# Binding a Pseudomonadaceae lipocalin-like domain

How does a small protein grip a surface where hydrophobic side chains are scattered among hydroxyls, amides and carboxylates? Covering nonpolar groups is generally favorable, but polar groups that lose their water need new partners. This is the problem facing an 84-residue minibinder at a site, mostly strands and loops, on a lipocalin-like domain-containing protein from Pseudomonadaceae.

Target sequence: MTDLENQLLGQWRKSTSPACAAKYASSLRFDANGLYSGTPEVPGGFTWWDSGTWHIESPGRVTLSTANDALVSYGYSLDADGLTFTDPSGCRFSYRREH

Starting binder sequence: NRVIELFLEAIRSDKPQSREYTRYAVESPEERDELIKIAKEHGLNVTEINEGRAYYFTNKNGRLIAFLRRSMDEPDKWRIYLFQ

Folding the sequences together gives this model.
Amino acid sequence: MTDLENQLLGQWRKSTSPACAAKYASSLRFDANGLYSGTPEVPGGFTWWDSGTWHIESPGRVTLSTANDALVSYGYSLDADGLTFTDPSGCRFSYRREH
Amino acid sequence: NRVIELFLEAIRSDKPQSREYTRYAVESPEERDELIKIAKEHGLNVTEINEGRAYYFTNKNGRLIAFLRRSMDEPDKWRIYLFQ
Repeated sequence: MTDLENQLLGQWRKSTSPACAAKYASSLRFDANGLYSGTPEVPGGFTWWDSGTWHIESPGRVTLSTANDALVSYGYSLDADGLTFTDPSGCRFSYRREH
Repeated sequence: NRVIELFLEAIRSDKPQSREYTRYAVESPEERDELIKIAKEHGLNVTEINEGRAYYFTNKNGRLIAFLRRSMDEPDKWRIYLFQ
């Protein structure tokens, strides 16, 4: 477990969600065992981030296995309790840590 | 078969928790059910998540042995991730 991985651990709630980000989870949890889980924005709906694996490729890059059976590399940045992702198409969306 | 043999090898592993894995196709619902049965027979903790769309298997020490999931784009397609 690296210091970079430790920074992502725990529960996150989406704080900004442009239309391009609707497919990403509204609530997101990164676990130390290497799995993540998330819930869709609409109850009973769809999210690419329902469950899967996660790992840090390098500072600012995290790879998730998505619900559509892909390994996707995302850019991310951390600022205090804020976590901002950039997807491969340049879509930016953010989460706040839940305590 | 090959996936079942590899799963059995992963169950017997005495290595620390790893985030590295190899992902294998699960070729049928029968093979998926057999993998779950094998996990139970070998005393793994079986945790079902996402209303049965995924399972993970941990040993007595809490080490993640495998992650078994269904694709949302192809609902009959399953994969198993075997951790190194």

All structures and binding changes here come from computational prediction, not from laboratory measurement. Substitutions are always in the binder, and each variant is compared with the parent sequence, the best design up to that point.

## Y to V at position 56 and S to I at position 71

This pair is predicted to improve binding greatly. Binder V56 meets target L35 as the tyrosine does, with less bulk. In a binder loop, S71 only grazes target A67, N68 and D69, whereas I71 rests against D69. Better nonpolar fit may outweigh the loss of binder R69's hydrogen bonds to target S65 and T66, though neither substitution can be credited alone. Both enter the parent sequence.

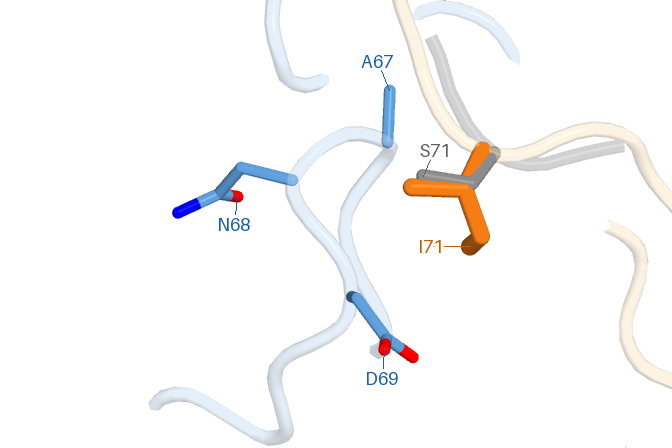
S to I at position 71, with the old side chain gray, the new one orange, and target A67, N68 and D69 blue. Here and below, any dashes link polar atoms that lie close in one sampled model; the discussion ignores those that don't recur across predictions.

## Y to L at position 21 and F to D at position 67

The variant ranks far lower and is dropped. Binder F67 covers target L35, S51 and G52; in an altered pose, D67 keeps only L35 of these and hydrogen-bonds to N33. Binder L21 touches target L35 and T53 but lacks the tyrosine's hydrogen bond to T53. A carboxylate beside leucine is plausibly costly, although either substitution could contribute.

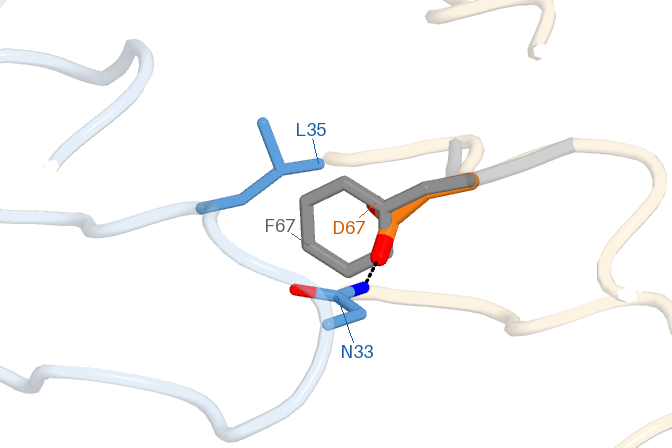
F to D at position 67 near target N33 and L35, with the old binder overlaid on the new pose.

## N to E at position 50 and Y to L at position 81

This is a poorer predicted binder, so the parent sequence stands. Binder N50 hydrogen-bonds to target S51 and the D50 backbone, while E50 merely brushes G38 and T39. Binder L81 scarcely reaches target T53, where the tyrosine lies against both T53 and S65. Either loss could matter.

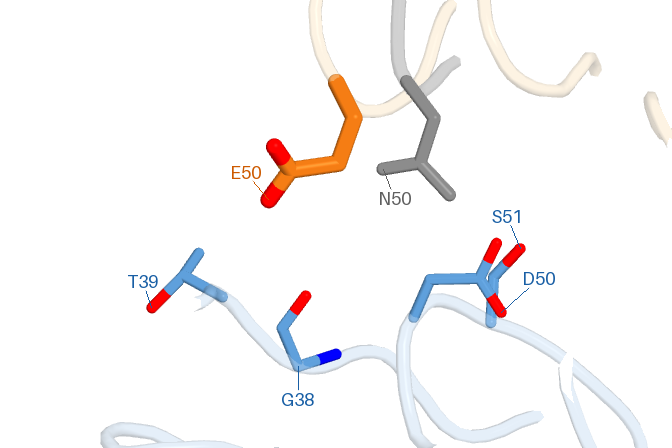
N to E at position 50, with target G38, T39, D50 and S51.

## Y to T at position 81

Threonine here is predicted to impair binding and is not kept. It loses target S65 and retains only a glancing contact with T53. As the sole substitution, it suggests that this strand position needs the tyrosine's reach and broad ring.

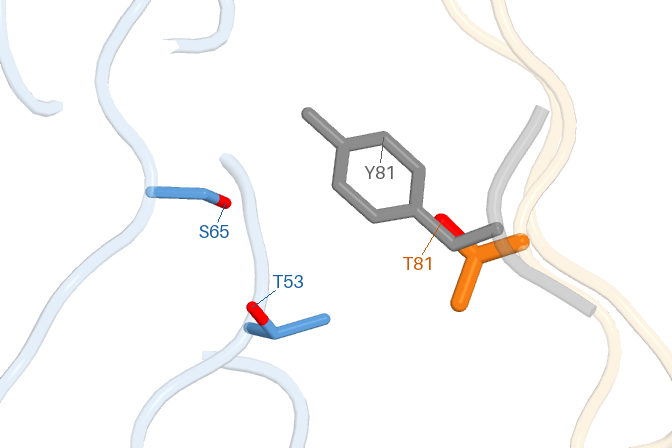
Y to T at position 81, with target T53 and S65.

## R to Q at position 70

The glutamine variant ranks higher and becomes the parent sequence. Neither side chain makes lasting contact with the target. Elsewhere, binder Y81 gains a hydrogen bond to target S65, and binder R19 loses one to the target A32 backbone. These shifts do not clearly explain the gain.

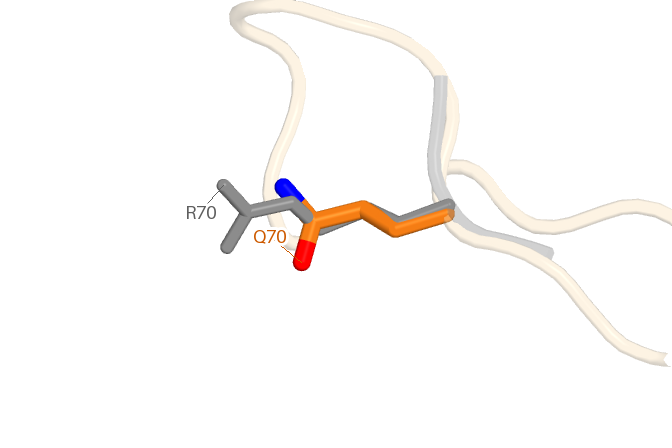
R to Q at position 70, with no target residue close enough to draw.

## R to Q at position 19 and R to M at position 23

Replacing both arginines is predicted to impair binding, so they stay. Binder R19 forms a salt bridge with target E5, lies against M1, G34 and W54, and hydrogen-bonds to the W54 backbone. Binder Q19 keeps only the G34 contact, and M23 loses the salt bridge to target D69. Lost charge pairing is a likely cause.

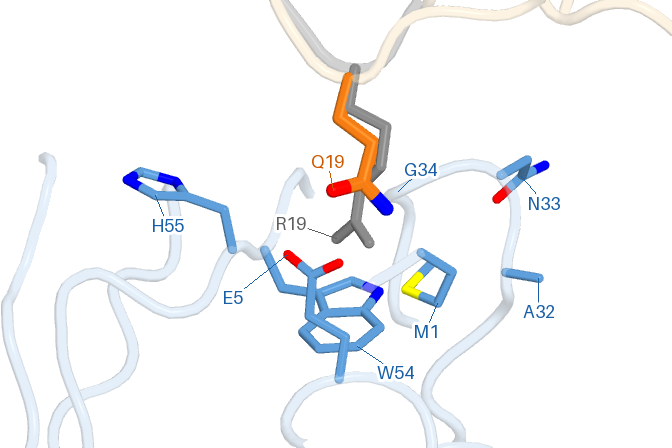
R to Q at position 19, near target M1, E5, G34 and W54.

## M to A at position 72 and Y to H at position 81

The pair ranks lower and is set aside. Binder A72 preserves a backbone hydrogen bond and contact with target A67, but gives up the methionine's contacts with F46, W48 and N68. Binder H81 trades target T53 and S65 for a hydrogen bond to D69. New polar bonds apparently fail to repay the lost packing.

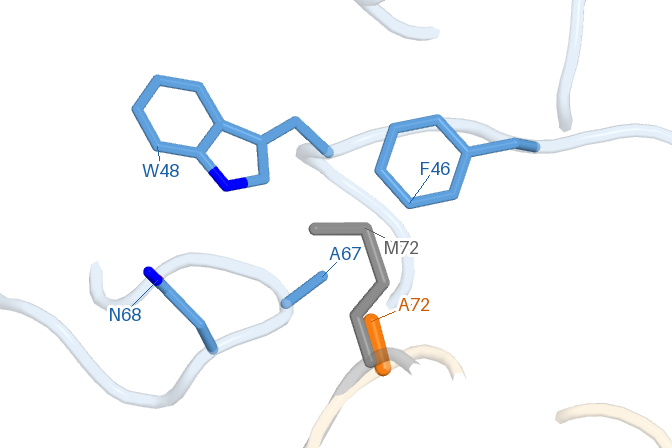
M to A at position 72, with target F46, W48, A67 and N68.

## A to S at position 54 and K to R at position 77

Predicted binding is about the same, and the parent sequence is retained. Binder S54 adds a hydrogen bond to target S51 as binder N50 loses its own, so the two may cancel. Binder K77 only skims target D69, leaving little to lose when R77 makes no stable contact.

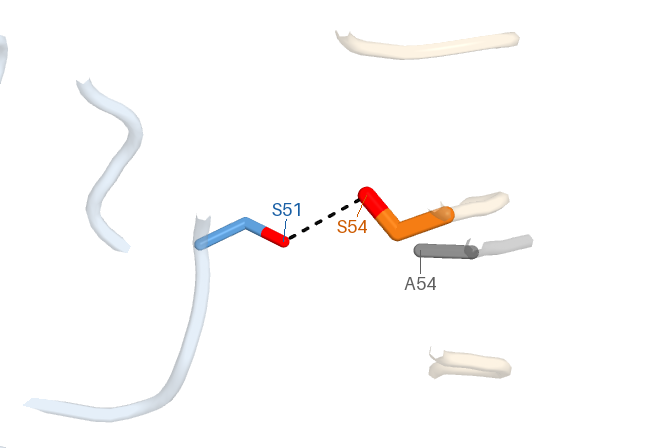
A to S at position 54, with target S51.

## R to D at position 23

This charge reversal gives a poorer predicted binder and is discarded. The salt bridge to target D69 disappears, and binder D23 finds no lasting partner. Aspartate is short and shares D69's charge, which suggests that a long, positive side chain suits this position.

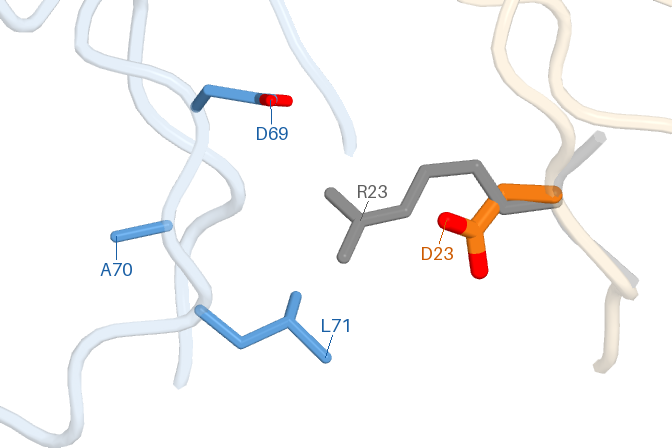
R to D at position 23, with target D69, A70 and L71.

## L to R at position 64

Arginine here ranks far lower, so leucine stays. Binder L64 nestles against target N33 and L35. R64 still touches L35 and hydrogen-bonds to the N33 backbone, but partly burying a charge beside a hydrophobic side chain probably costs more than that bond returns.

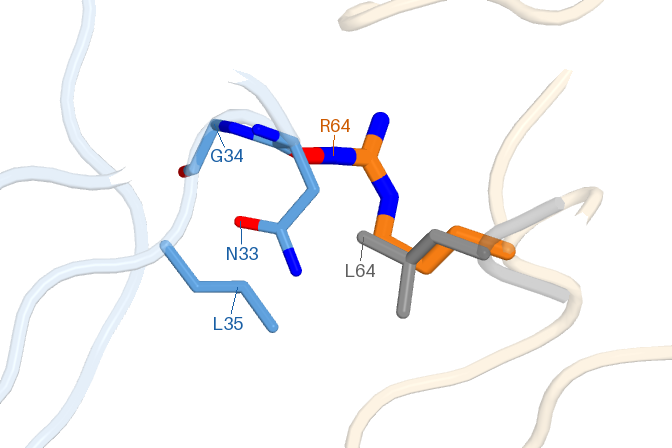
L to R at position 64, with target N33, G34 and L35.

## I to W at position 71 and M to I at position 72

Together these are predicted to impair binding, and neither is kept. Binder W71 maintains contact with target D69 and adds N68, including a hydrogen bond to its backbone. Binder I72, however, misses target W48. A branched side chain may lack methionine's reach, although the tryptophan could share the blame.

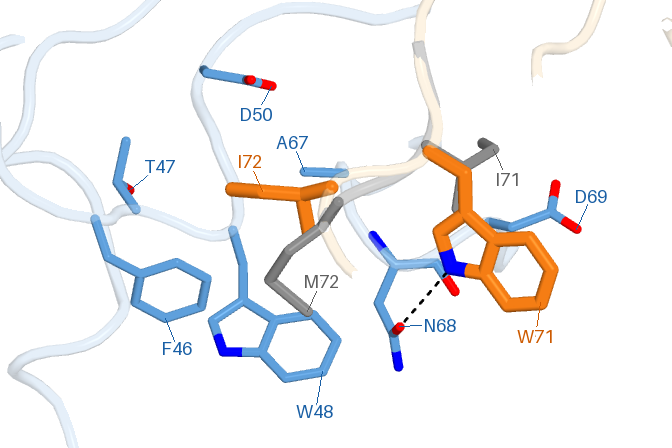
I to W at position 71 and M to I at position 72, near target F46, W48, A67, N68 and D69.

## I to P at position 71

Proline ranks about level with the parent sequence and is not adopted. It rests on target D69, like isoleucine, and also meets N68. The loop seems to accept either compact nonpolar residue.

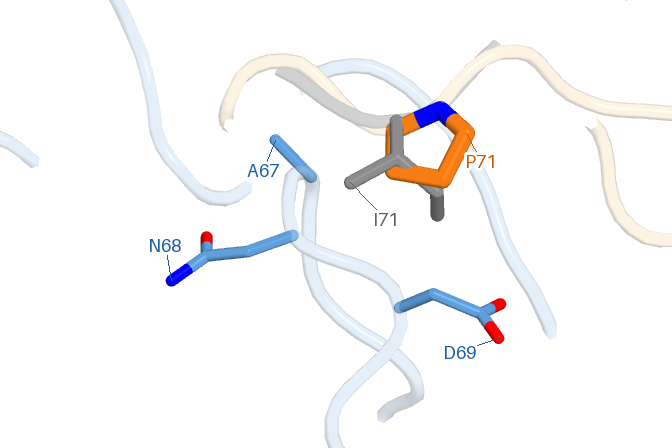
I to P at position 71, with target A67, N68 and D69.

## M to T at position 72

The threonine variant is a poorer predicted binder, so methionine remains. Binder T72 keeps target F46 and A67 and adds a hydrogen bond to the A67 backbone, yet loses W48 and N68. This isolated substitution supports the inference that nonpolar reach matters here.

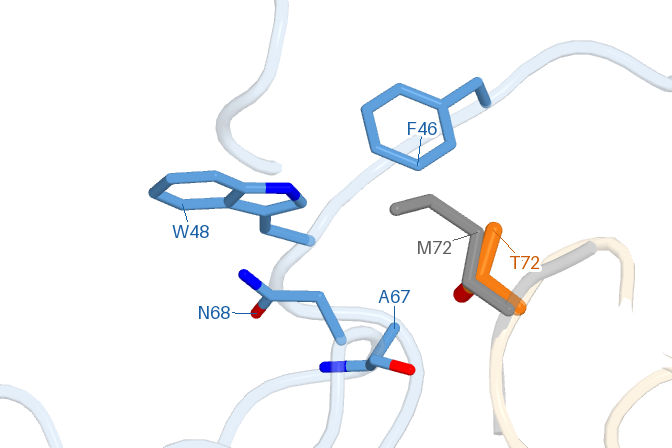
M to T at position 72, with target F46, W48, A67 and N68.

## Y to E at position 21 and F to I at position 83

This variant ranks lower and is not carried forward. Binder E21 preserves the tyrosine's interactions with target T53, hydrogen-bonds to H55 and touches L71. Binder position 83 makes only marginal contact either way. These contacts alone do not explain the result; losses elsewhere, including binder Y81's contact with target T53, may contribute.

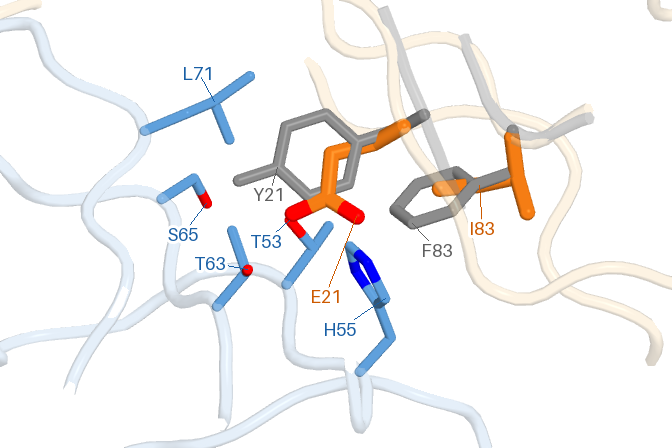
Y to E at position 21 and F to I at position 83 near target T53, H55 and L71, with the old binder overlaid on the new pose.

## R to A at position 19

Alanine is predicted to impair binding, leaving the parent sequence in place. It only grazes target H55, forfeiting the E5 salt bridge and the contacts with M1, G34 and W54. Arginine probably contributes through both its charged tip and its long stem.

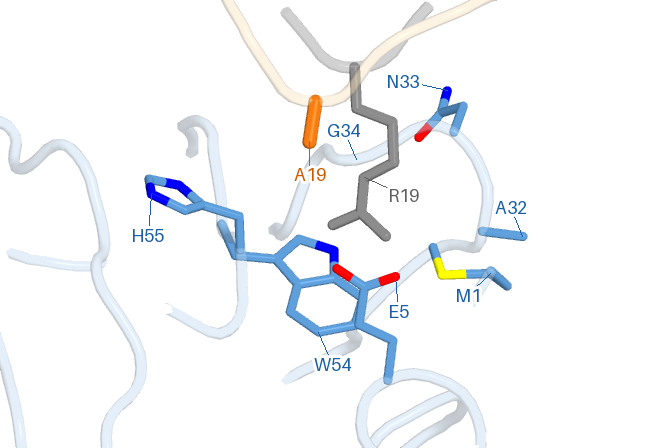
R to A at position 19, near target M1, E5, G34, W54 and H55.

## R to S at position 19 and I to S at position 71

The two serines make a much poorer predicted binder and are rejected. Binder S19 hardly reaches target E5. Binder S71 hydrogen-bonds to target D69 in place of isoleucine's packing, while binder R23 loses its salt bridge there. The drop exceeds that for alanine at position 19, hinting that position 71 also matters, though the comparison is imperfect.

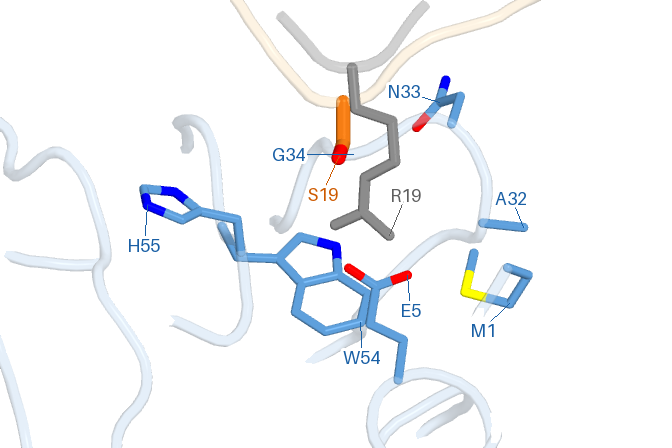
R to S at position 19, near target M1, E5, G34 and W54.

## What this target wants from a binder

The best design carries Y to V at position 56, S to I at position 71 and R to Q at position 70. It ranks far higher than the start, and its interface is predicted with confidence.

Final binder sequence: NRVIELFLEAIRSDKPQSREYTRYAVESPEERDELIKIAKEHGLNVTEINEGRAYVFTNKNGRLIAFLRQIMDEPDKWRIYLFQ

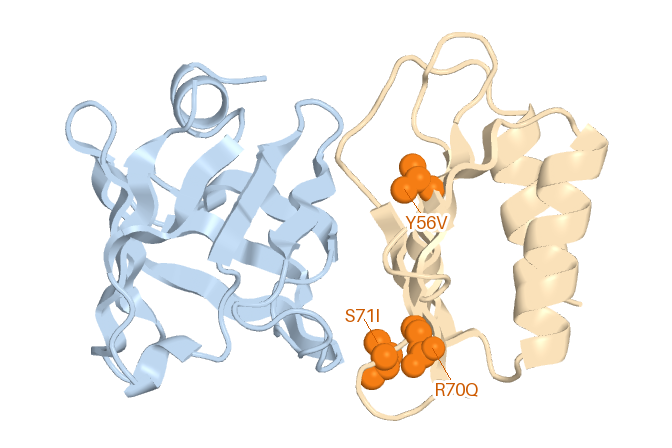
The final complex, with the target pale blue, the binder pale orange, and side chains that differ from the start as orange spheres.

The predictions favor nonpolar cover for target L35, supplied by binder V56, L64 and F67, and a long, flexible M72 reaching target F46 and W48. They also favor binder Y81 across target T53 and S65, and arginines at binder positions 19 and 23 facing target E5 and D69.

Binder position 71 accepts isoleucine or proline, and glutamine is preferred to arginine at position 70 for unclear reasons. Support for binder Y21, N50, V56 and F67 comes only from paired substitutions. Binder R69 and R79 form modelled salt bridges with target D50 and D69, but are never varied.

The predictions argue against placing charge beside target L35, putting an acid opposite target D69, or shortening binder positions 19, 72 and 81. On this surface, an added hydrogen bond is not expected to make up reliably for lost packing.